Side-chain swaps in an antibody Fv against an HTH cro/C1-type domain

The starting design was an antibody Fv that sat across a mostly helical face of an HTH cro/C1-type domain-containing protein, using all three VH CDRs plus CDR-L1 and CDR-L3. The structures and binding effects described here were computed, and experiments would be needed to confirm them.

Target sequence: MDIIKVTNLQKGDFVYLIKNKVKQFRVVRDITQEQLASSVQITRQSLIAIEKNKYNPSLELALKLCEFFNCKVEDLFQLDKTGEEKE

Starting design: VH: EVQLVQSGAEVKKPGSSVKVSCKASGGILRNLLLSWVRQAPGQGLEWMGGIVLILDRTNYAQKFQGRVTITADESTSTAYMELSSLRSEDTAVYYCARLSGVNPNDGKKGGSWGQGTLVTVSS VL: NFMLTQPHSVSESPGKTVTISCTRSSGRIKPEYLYWYQQRPGSAPTTVIYRGNKRPSGVPDRFSGSIDSSSNSASLTISGLKTEDEADYYCQSEMNSNTFVVFGGGTKLTVL

This is the structural model for those sequences.
Amino acid sequence: MDIIKVTNLQKGDFVYLIKNKVKQFRVVRDITQEQLASSVQITRQSLIAIEKNKYNPSLELALKLCEFFNCKVEDLFQLDKTGEEKE
Amino acid sequence: EVQLVQSGAEVKKPGSSVKVSCKASGGILRNLLLSWVRQAPGQGLEWMGGIVLILDRTNYAQKFQGRVTITADESTSTAYMELSSLRSEDTAVYYCARLSGVNPNDGKKGGSWGQGTLVTVSS
Amino acid sequence: NFMLTQPHSVSESPGKTVTISCTRSSGRIKPEYLYWYQQRPGSAPTTVIYRGNKRPSGVPDRFSGSIDSSSNSASLTISGLKTEDEADYYCQSEMNSNTFVVFGGGTKLTVL
Repeated sequence: MDIIKVTNLQKGDFVYLIKNKVKQFRVVRDITQEQLASSVQITRQSLIAIEKNKYNPSLELALKLCEFFNCKVEDLFQLDKTGEEKE
Repeated sequence: EVQLVQSGAEVKKPGSSVKVSCKASGGILRNLLLSWVRQAPGQGLEWMGGIVLILDRTNYAQKFQGRVTITADESTSTAYMELSSLRSEDTAVYYCARLSGVNPNDGKKGGSWGQGTLVTVSS
Repeated sequence: NFMLTQPHSVSESPGKTVTISCTRSSGRIKPEYLYWYQQRPGSAPTTVIYRGNKRPSGVPDRFSGSIDSSSNSASLTISGLKTEDEADYYCQSEMNSNTFVVFGGGTKLTVL
């Protein structure tokens, strides 16, 4: 269905248009994936996926991460013109 | 258990520069937030700036902007702070320190500060 | 930018309890970014409390940290005071995640 394809494409393209530094900010603080995941009330698996740019966090989760790291949204998340994932 | 070992004391003339080194062991320099903090005789702690290699960030306190340069060499696991145009007011003990990355499971108290480097600026 | 305000000095007798305050001038104080350092004369500072209330290994449990959100302040409490606790104490926080570090002015603890 065209509506389903457009929805999936927009969803998929949106996922690839955001890069984040969650791993780098966590590593500098010397905290584990489990510790960070617990602090923002998500599973460790969800956090791993976010760190690998497999999923965009919800706006709520993105704001929780920025509050935890005491930073601005643009410090932690960036729109990527290419939409490519970084490893 | 990150350990920070600094270079030795220096005596400098006004107008010259000093470069203090800070060698990190027991950790990966790239992952550390390293700050430079100074303490003039009888005074409190004063943050000068810091470097975080993994974030490609170097930040300076406004008071020192233009006079301080903080760099790092990953191959030697060593950070550097260079202060130029020295004045007698720059006489202080200079510390490198890991201020925000204390590992909660580290078995060590105070592994976050170097031993300090006395820099004396006199004519 | 913000300031961290500490009393200039405090004193108390051995065996007693002392509390050193650290008040943030603007913005909410956050435990995750609040640290306490002890500095004895002629020595580098050492961490006695990290992330608001946690002790590094080797720090006696008579050292404790707390946050009071209503007064926007942190406290370092030292119970069972010993003469070896006589030192300068600094609180420290950060702004904008790894961008700027702020120290309190320091508190000289005298054990009489």

Numbering is sequential along each chain. Binder residues are marked VH or VL, and unmarked ones belong to the target.

VH Leu33 and VH Val52 lay against Val28, VH Asn31 against Val27, VH Ile54 against Gln24, and VH Leu55 against Gln24 and Phe25. Beside this largely nonpolar patch, VH Arg98 formed a salt bridge with Asp30, while Arg29 had a salt bridge with VL Glu94 and a hydrogen bond with VL Asn98. The VL loops also covered Glu67 to Cys71. Each design was compared with the baseline, meaning the best design up to that point.

The first swap was VL Y33R. The tyrosine had rested on Arg29, Phe69 and Asn70 and hydrogen-bonded to the backbone of Phe68, Phe69 and Asn70. Set against the baseline, this design was predicted to bind less well. No reliable pose emerged, so the arginine's contacts were unknown. A positive charge next to Arg29 may have been unfavorable, and the tyrosine stayed.

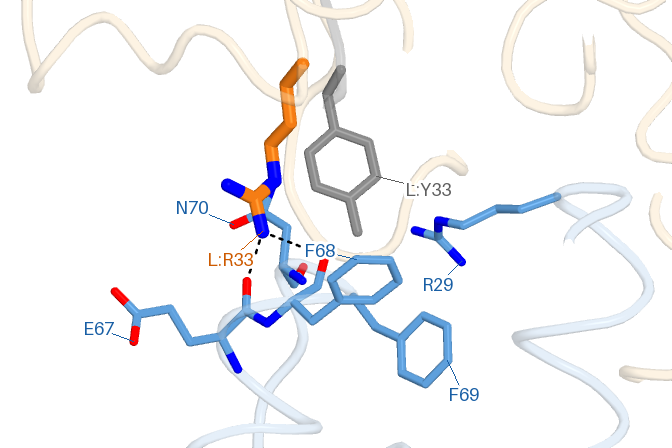
VL Y33R is shown with the old side chain in gray, the new one in orange, and target Arg29 and Glu67 to Asn70 in blue. Only one of the repeated predictions is pictured each time, with dashes for its possible hydrogen bonds; the text follows the consensus of the predictions, so the two can differ.

VL S97T changed a CDR-L3 serine that leaned on Cys71 and shared a backbone hydrogen bond with Asn70. Modelled affinity seemed about the same as the baseline's. The threonine only grazed Asn70 and Lys72, but VL Met95 picked up a backbone hydrogen bond to Asn70, which may have made up the difference. The serine was kept.

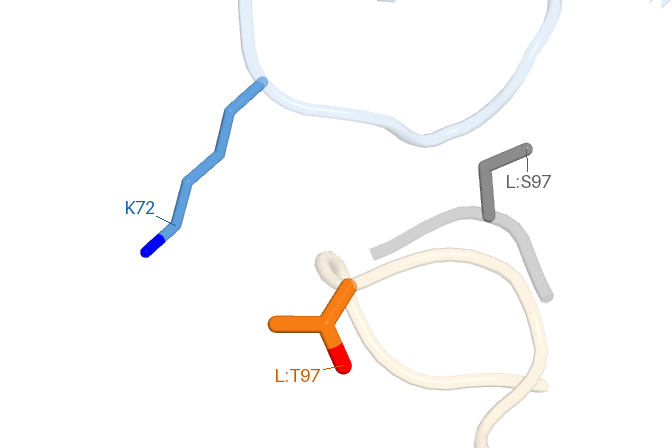
VL S97T is shown near target Lys72, with the old binder laid onto the new pose.

VH S100E and VH V102F came together in CDR-H3, where the serine had brushed Val28 and Arg29 and the valine had brushed Asp30. This design was computed to bind more tightly and became the baseline. The phenylalanine settled against Arg29 and Phe68, while the glutamate found no lasting partner. VH Ile54 also gained contact with Val27, and VL Ser97 came off Cys71. An aromatic ring can lie against both an arginine and another ring, making it a plausible source of the gain, though this comparison could not separate the swaps.

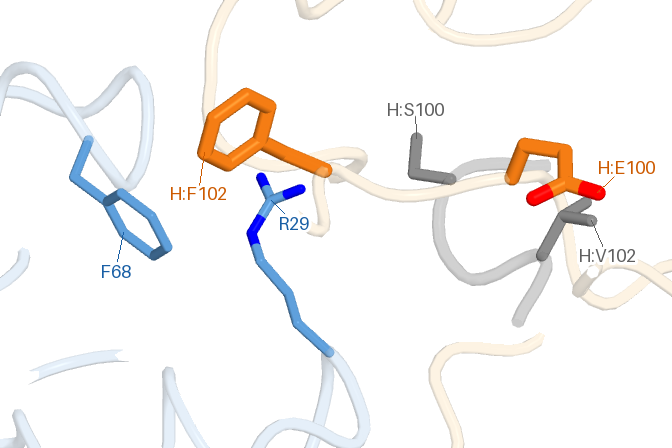
VH S100E and VH V102F are shown with target Arg29 and Phe68, the old binder laid onto the new pose.

VH R57K altered a CDR-H2 arginine in marginal contact with Phe25 and Asp75. On this prediction, the swap made no real difference to binding, and it was not kept. The lysine formed a salt bridge with Asp75. Ion pairs at an interface's edge often gain little over contact with water, which could explain the tie.

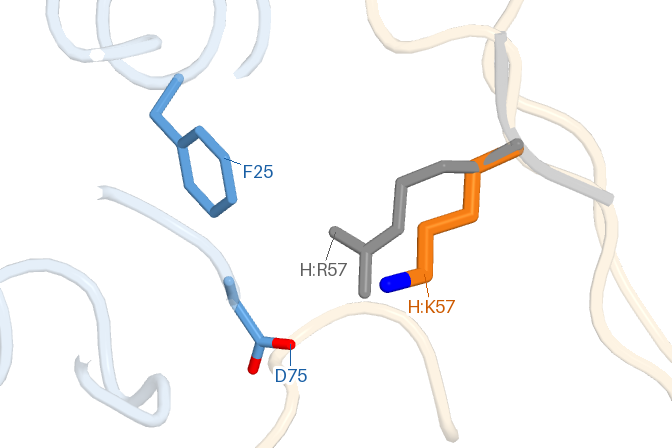
VH R57K is shown beside target Phe25 and Asp75.

VH R57Y replaced the same arginine, still just within reach of Phe25 and Asp75. Relative to the baseline, it was predicted to bind worse, so the arginine stayed. The tyrosine held no steady contact with the target. Perhaps a rigid ring fitted this spot poorly, but the contacts gave no clear explanation.

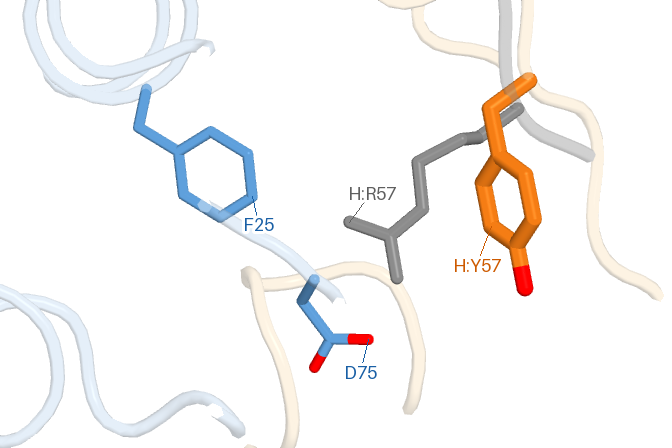
VH R57Y is shown beside target Phe25 and Asp75.

VH F102D put a small acid in place of the ring lying on Arg29 and Phe68. Against the baseline, its computed binding was indistinguishable. The aspartate made both a salt bridge and a backbone hydrogen bond with Arg29, and VH Asn103 gained a backbone hydrogen bond with Asp30. These polar bonds apparently compensated for the lost packing, suggesting two workable ways to engage Arg29. The phenylalanine was retained.

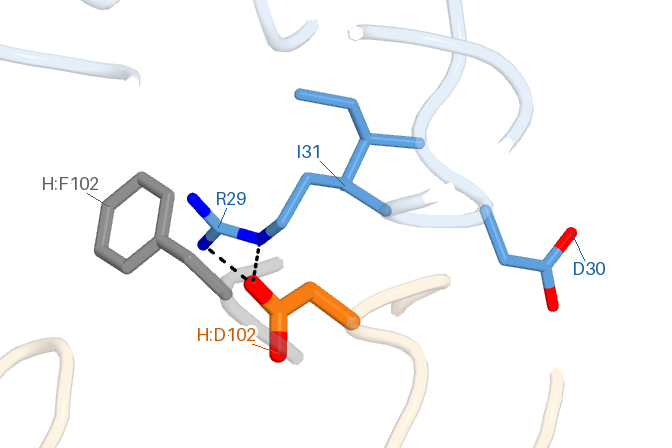
VH F102D is shown with target Arg29, Asp30 and Ile31, the old binder laid onto the new pose.

VL M95H changed a CDR-L3 methionine that only skimmed Asn70. Predicted affinity appeared unchanged, and the methionine stayed. The histidine had no persistent target contact, so probably neither side chain contributed much.

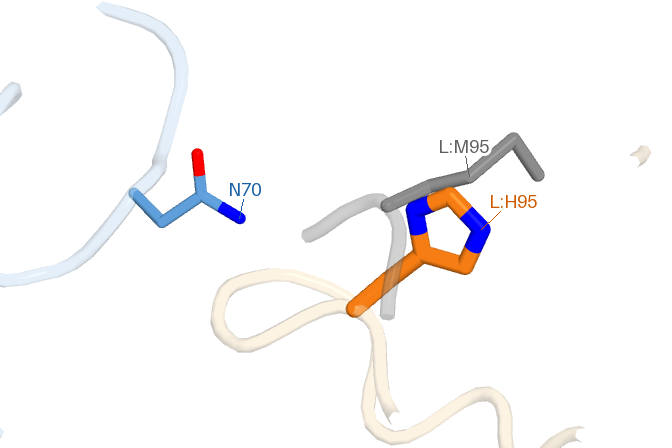
VL M95H is shown near target Asn70.

VH I54A was paired with VL N96I. The CDR-H2 isoleucine had pressed against Gln24 and Val27, while the CDR-L3 asparagine lightly touched Asn70, Cys71, Lys72 and Asp75. The design bound less tightly than the baseline in the prediction and was dropped. VH Ala54 scarcely reached Gln24 and Val28, VH Leu55 lost a contact with Lys21, and VL Ile96 kept the asparagine's faint contacts. Lost CDR-H2 packing looked the likelier cause, although neither swap was tested alone.

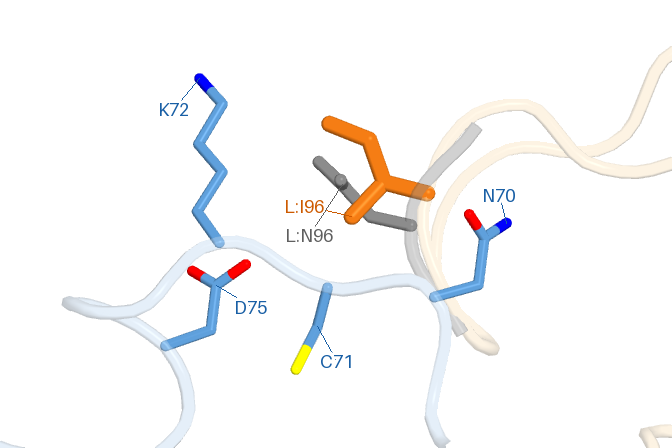
VL N96I is shown with target Asn70, Cys71, Lys72 and Asp75.

VH L33F was combined with VL E94K. The CDR-H1 leucine had sat on Val28, and the CDR-L3 glutamate had a salt bridge to Arg29 and hydrogen bonds to Asn70. On this prediction, the pair made binding far weaker, and it was dropped. The complex could not be modelled with confidence. Reversing the charge facing Arg29 could have turned attraction into repulsion, and the larger ring could have crowded Val28. Either or both may have been responsible.

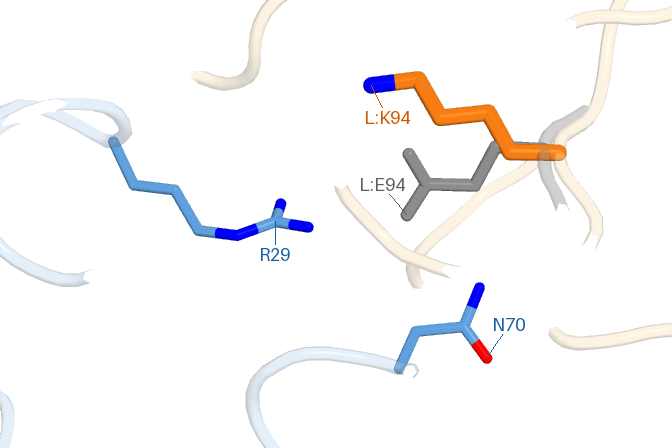
VL E94K is shown with target Arg29 and Asn70, the variant laid onto the earlier design's pose.

VL Y33N returned to the CDR-L1 tyrosine, which in this baseline lay on Asn70 and hydrogen-bonded to the backbone of Phe68 and Asn70. Relative to the baseline, it was expected to bind about the same, and it was not adopted. The asparagine just brushed Asn70. Elsewhere, VH Glu100 came against Arg29 and VL Asn96 gained a backbone hydrogen bond with Asn70, while VH Ile54 lost Val27. The new contacts may have offset the losses. The tie also suggested that arginine's earlier cost here involved its own charge or length, beyond simple loss of the ring.

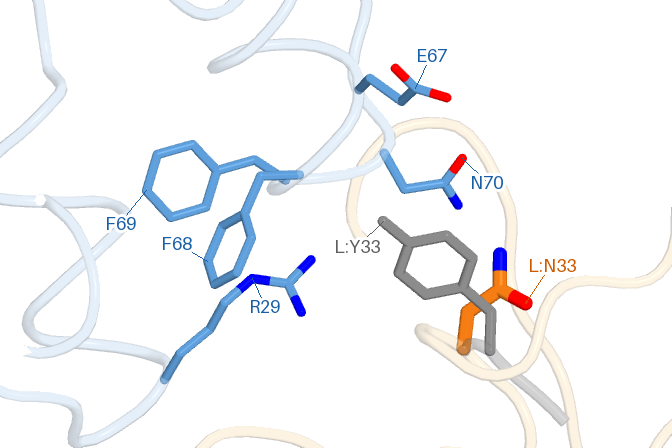
VL Y33N is shown with target Arg29 and Glu67 to Asn70.

VH L33A came with VL N98V. The leucine had rested on Val28, and the CDR-L3 asparagine by now made only slight contact with Arg29. Set against the baseline, this design had superior predicted binding, and both swaps were carried forward. The alanine hardly reached Val28, but the new valine packed against it. Contact with Val28 thus passed from a VH residue to a VL one. The smaller alanine may have made room for a nonpolar partner that suited Val28, though the credit belonged to the pair.

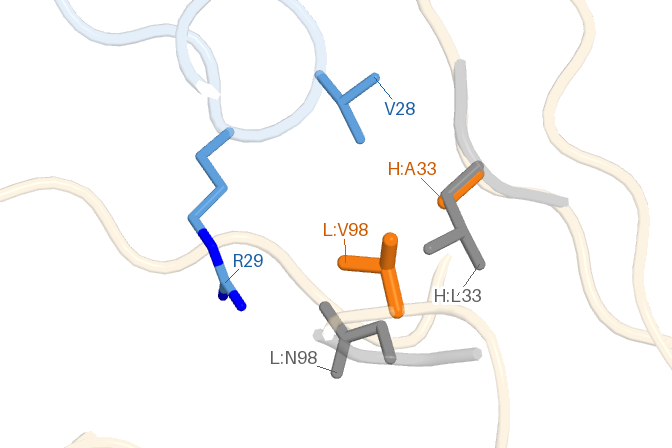
VH L33A and VL N98V are shown around target Val28 and Arg29.

VH I54S was paired with VL Y33W. The isoleucine had covered Gln24 and Val27, and the tyrosine had lain against Arg29 and Asn70 while hydrogen-bonding to the Phe68 backbone. Computed affinity appeared far lower than the baseline's, so neither was kept. The serine only grazed Gln24 and Val28. The tryptophan spread over Arg29, Phe68, Phe69 and Asn70 without that hydrogen bond, and VH Pro104 lost contact with Ile31. Reduced CDR-H2 packing, an oversized ring in CDR-L1, or both could account for the drop.

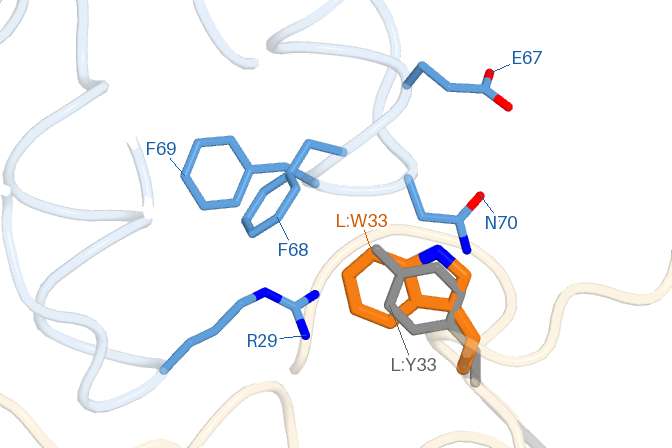
VL Y33W is shown with target Arg29 and Glu67 to Asn70.

VH I54L exchanged the same isoleucine, on Gln24 and Val27, for its isomer. This design was modelled as binding about as tightly as the baseline, which stood. The leucine kept both contacts and added Val28. Alongside the alanine and serine designs, that suggested nonpolar bulk mattered more here than the exact branching.

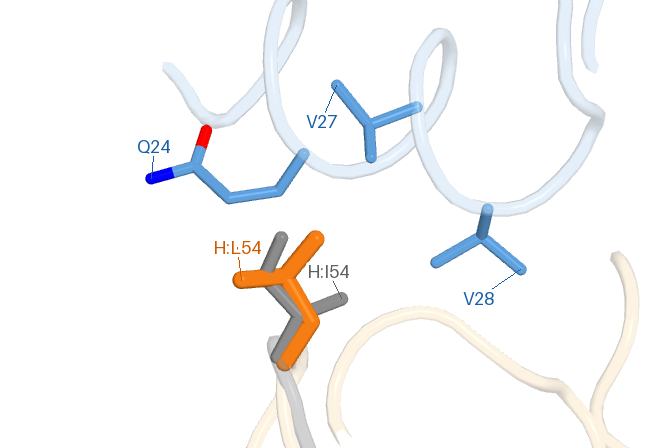
VH I54L is shown against target Gln24, Val27 and Val28.

VH E100S put the starting serine back in place of a glutamate that was only in glancing contact with Arg29. On this prediction, the swap made binding stronger, and the design became the baseline. The serine made a backbone hydrogen bond to Arg29 and VH Phe102 regained its packing on that arginine, although VH Pro104 came off Ile31. The smaller residue probably let CDR-H3 settle better around Arg29. This also pointed to VH V102F as the helpful half of the earlier pair, with the caveat that the background had since changed.

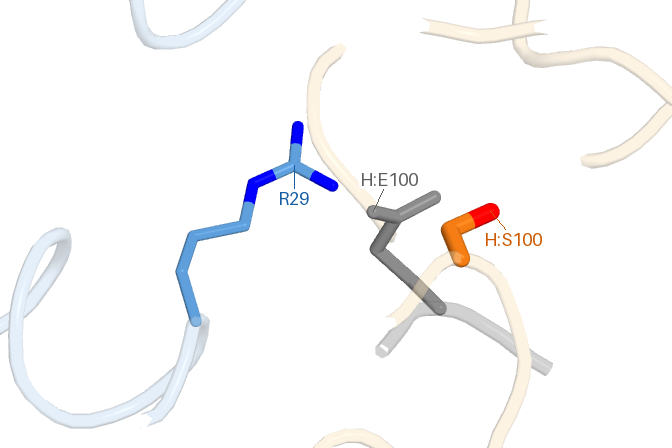
VH E100S is shown next to target Arg29.

VH R57L was combined with VL N96S. The arginine now lay against Asp75 and formed a salt bridge with it, while the asparagine skimmed Asn70, Cys71, Lys72 and Asp75. Relative to the baseline, the pair was predicted to bind about the same and was not kept. The leucine had no stable target contact, and the serine only brushed Asn70. Unless the swaps offset each other, the Asp75 salt bridge was worth little, in line with the lysine result.

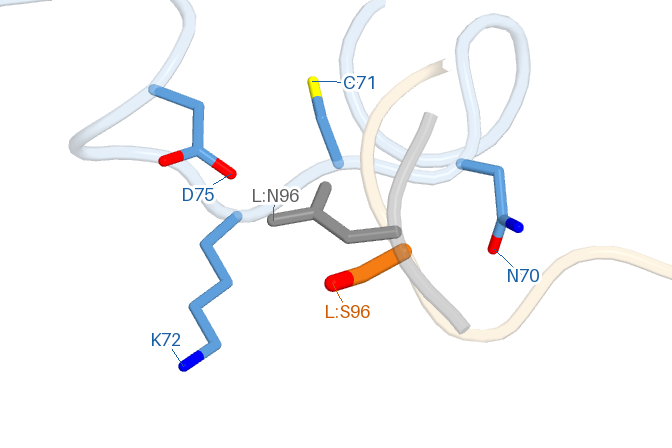
VL N96S is shown with target Asn70, Cys71, Lys72 and Asp75.

The best design overall was the baseline left by VH E100S. It differed from the start by VH L33A, VH V102F and VL N98V, and it was predicted to bind far better, with a confidently modelled interface.

Final design: VH: EVQLVQSGAEVKKPGSSVKVSCKASGGILRNLALSWVRQAPGQGLEWMGGIVLILDRTNYAQKFQGRVTITADESTSTAYMELSSLRSEDTAVYYCARLSGFNPNDGKKGGSWGQGTLVTVSS VL: NFMLTQPHSVSESPGKTVTISCTRSSGRIKPEYLYWYQQRPGSAPTTVIYRGNKRPSGVPDRFSGSIDSSSNSASLTISGLKTEDEADYYCQSEMNSVTFVVFGGGTKLTVL

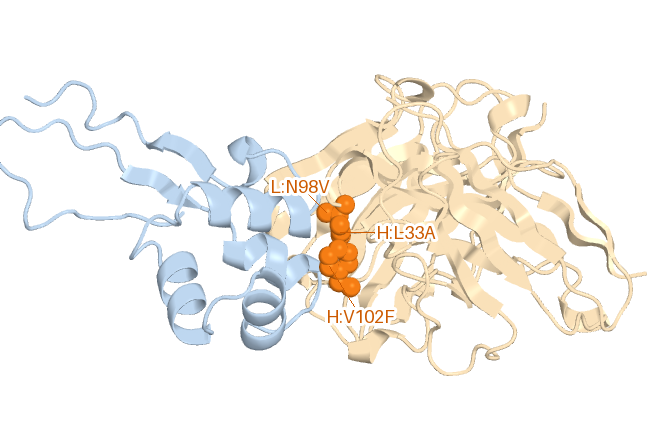
The final complex is shown with the target in pale blue, the binder in pale orange, and side chains that differ from the start as orange spheres.

The predictions favored a binder built around target Val28 and Arg29. On the stretch from Gln24 to Val28, they favored aliphatic side chains: VH Val52, VH Leu55, isoleucine or leucine at VH 54, and VL Val98 together with a small VH Ala33. Around Arg29, they favored an acid at VL 94, serine over glutamate at VH 100, and phenylalanine at VH 102, where aspartate did about as well. VH Arg98 paired with Asp30 in both the starting and final designs but was never varied. VL Lys30, VL Tyr33 and VL Ser97 held the Asn70 region through hydrogen bonds, with asparagine tolerated at VL 33. Little was gained at VL 95, VL 96 or VL 97, or from a salt bridge to Asp75.

The predictions argued against arginine at VL 33 and tyrosine at VH 57. With less certainty, because these swaps came in pairs, they also disfavored small residues at VH 54, lysine at VL 94, phenylalanine at VH 33 and tryptophan at VL 33.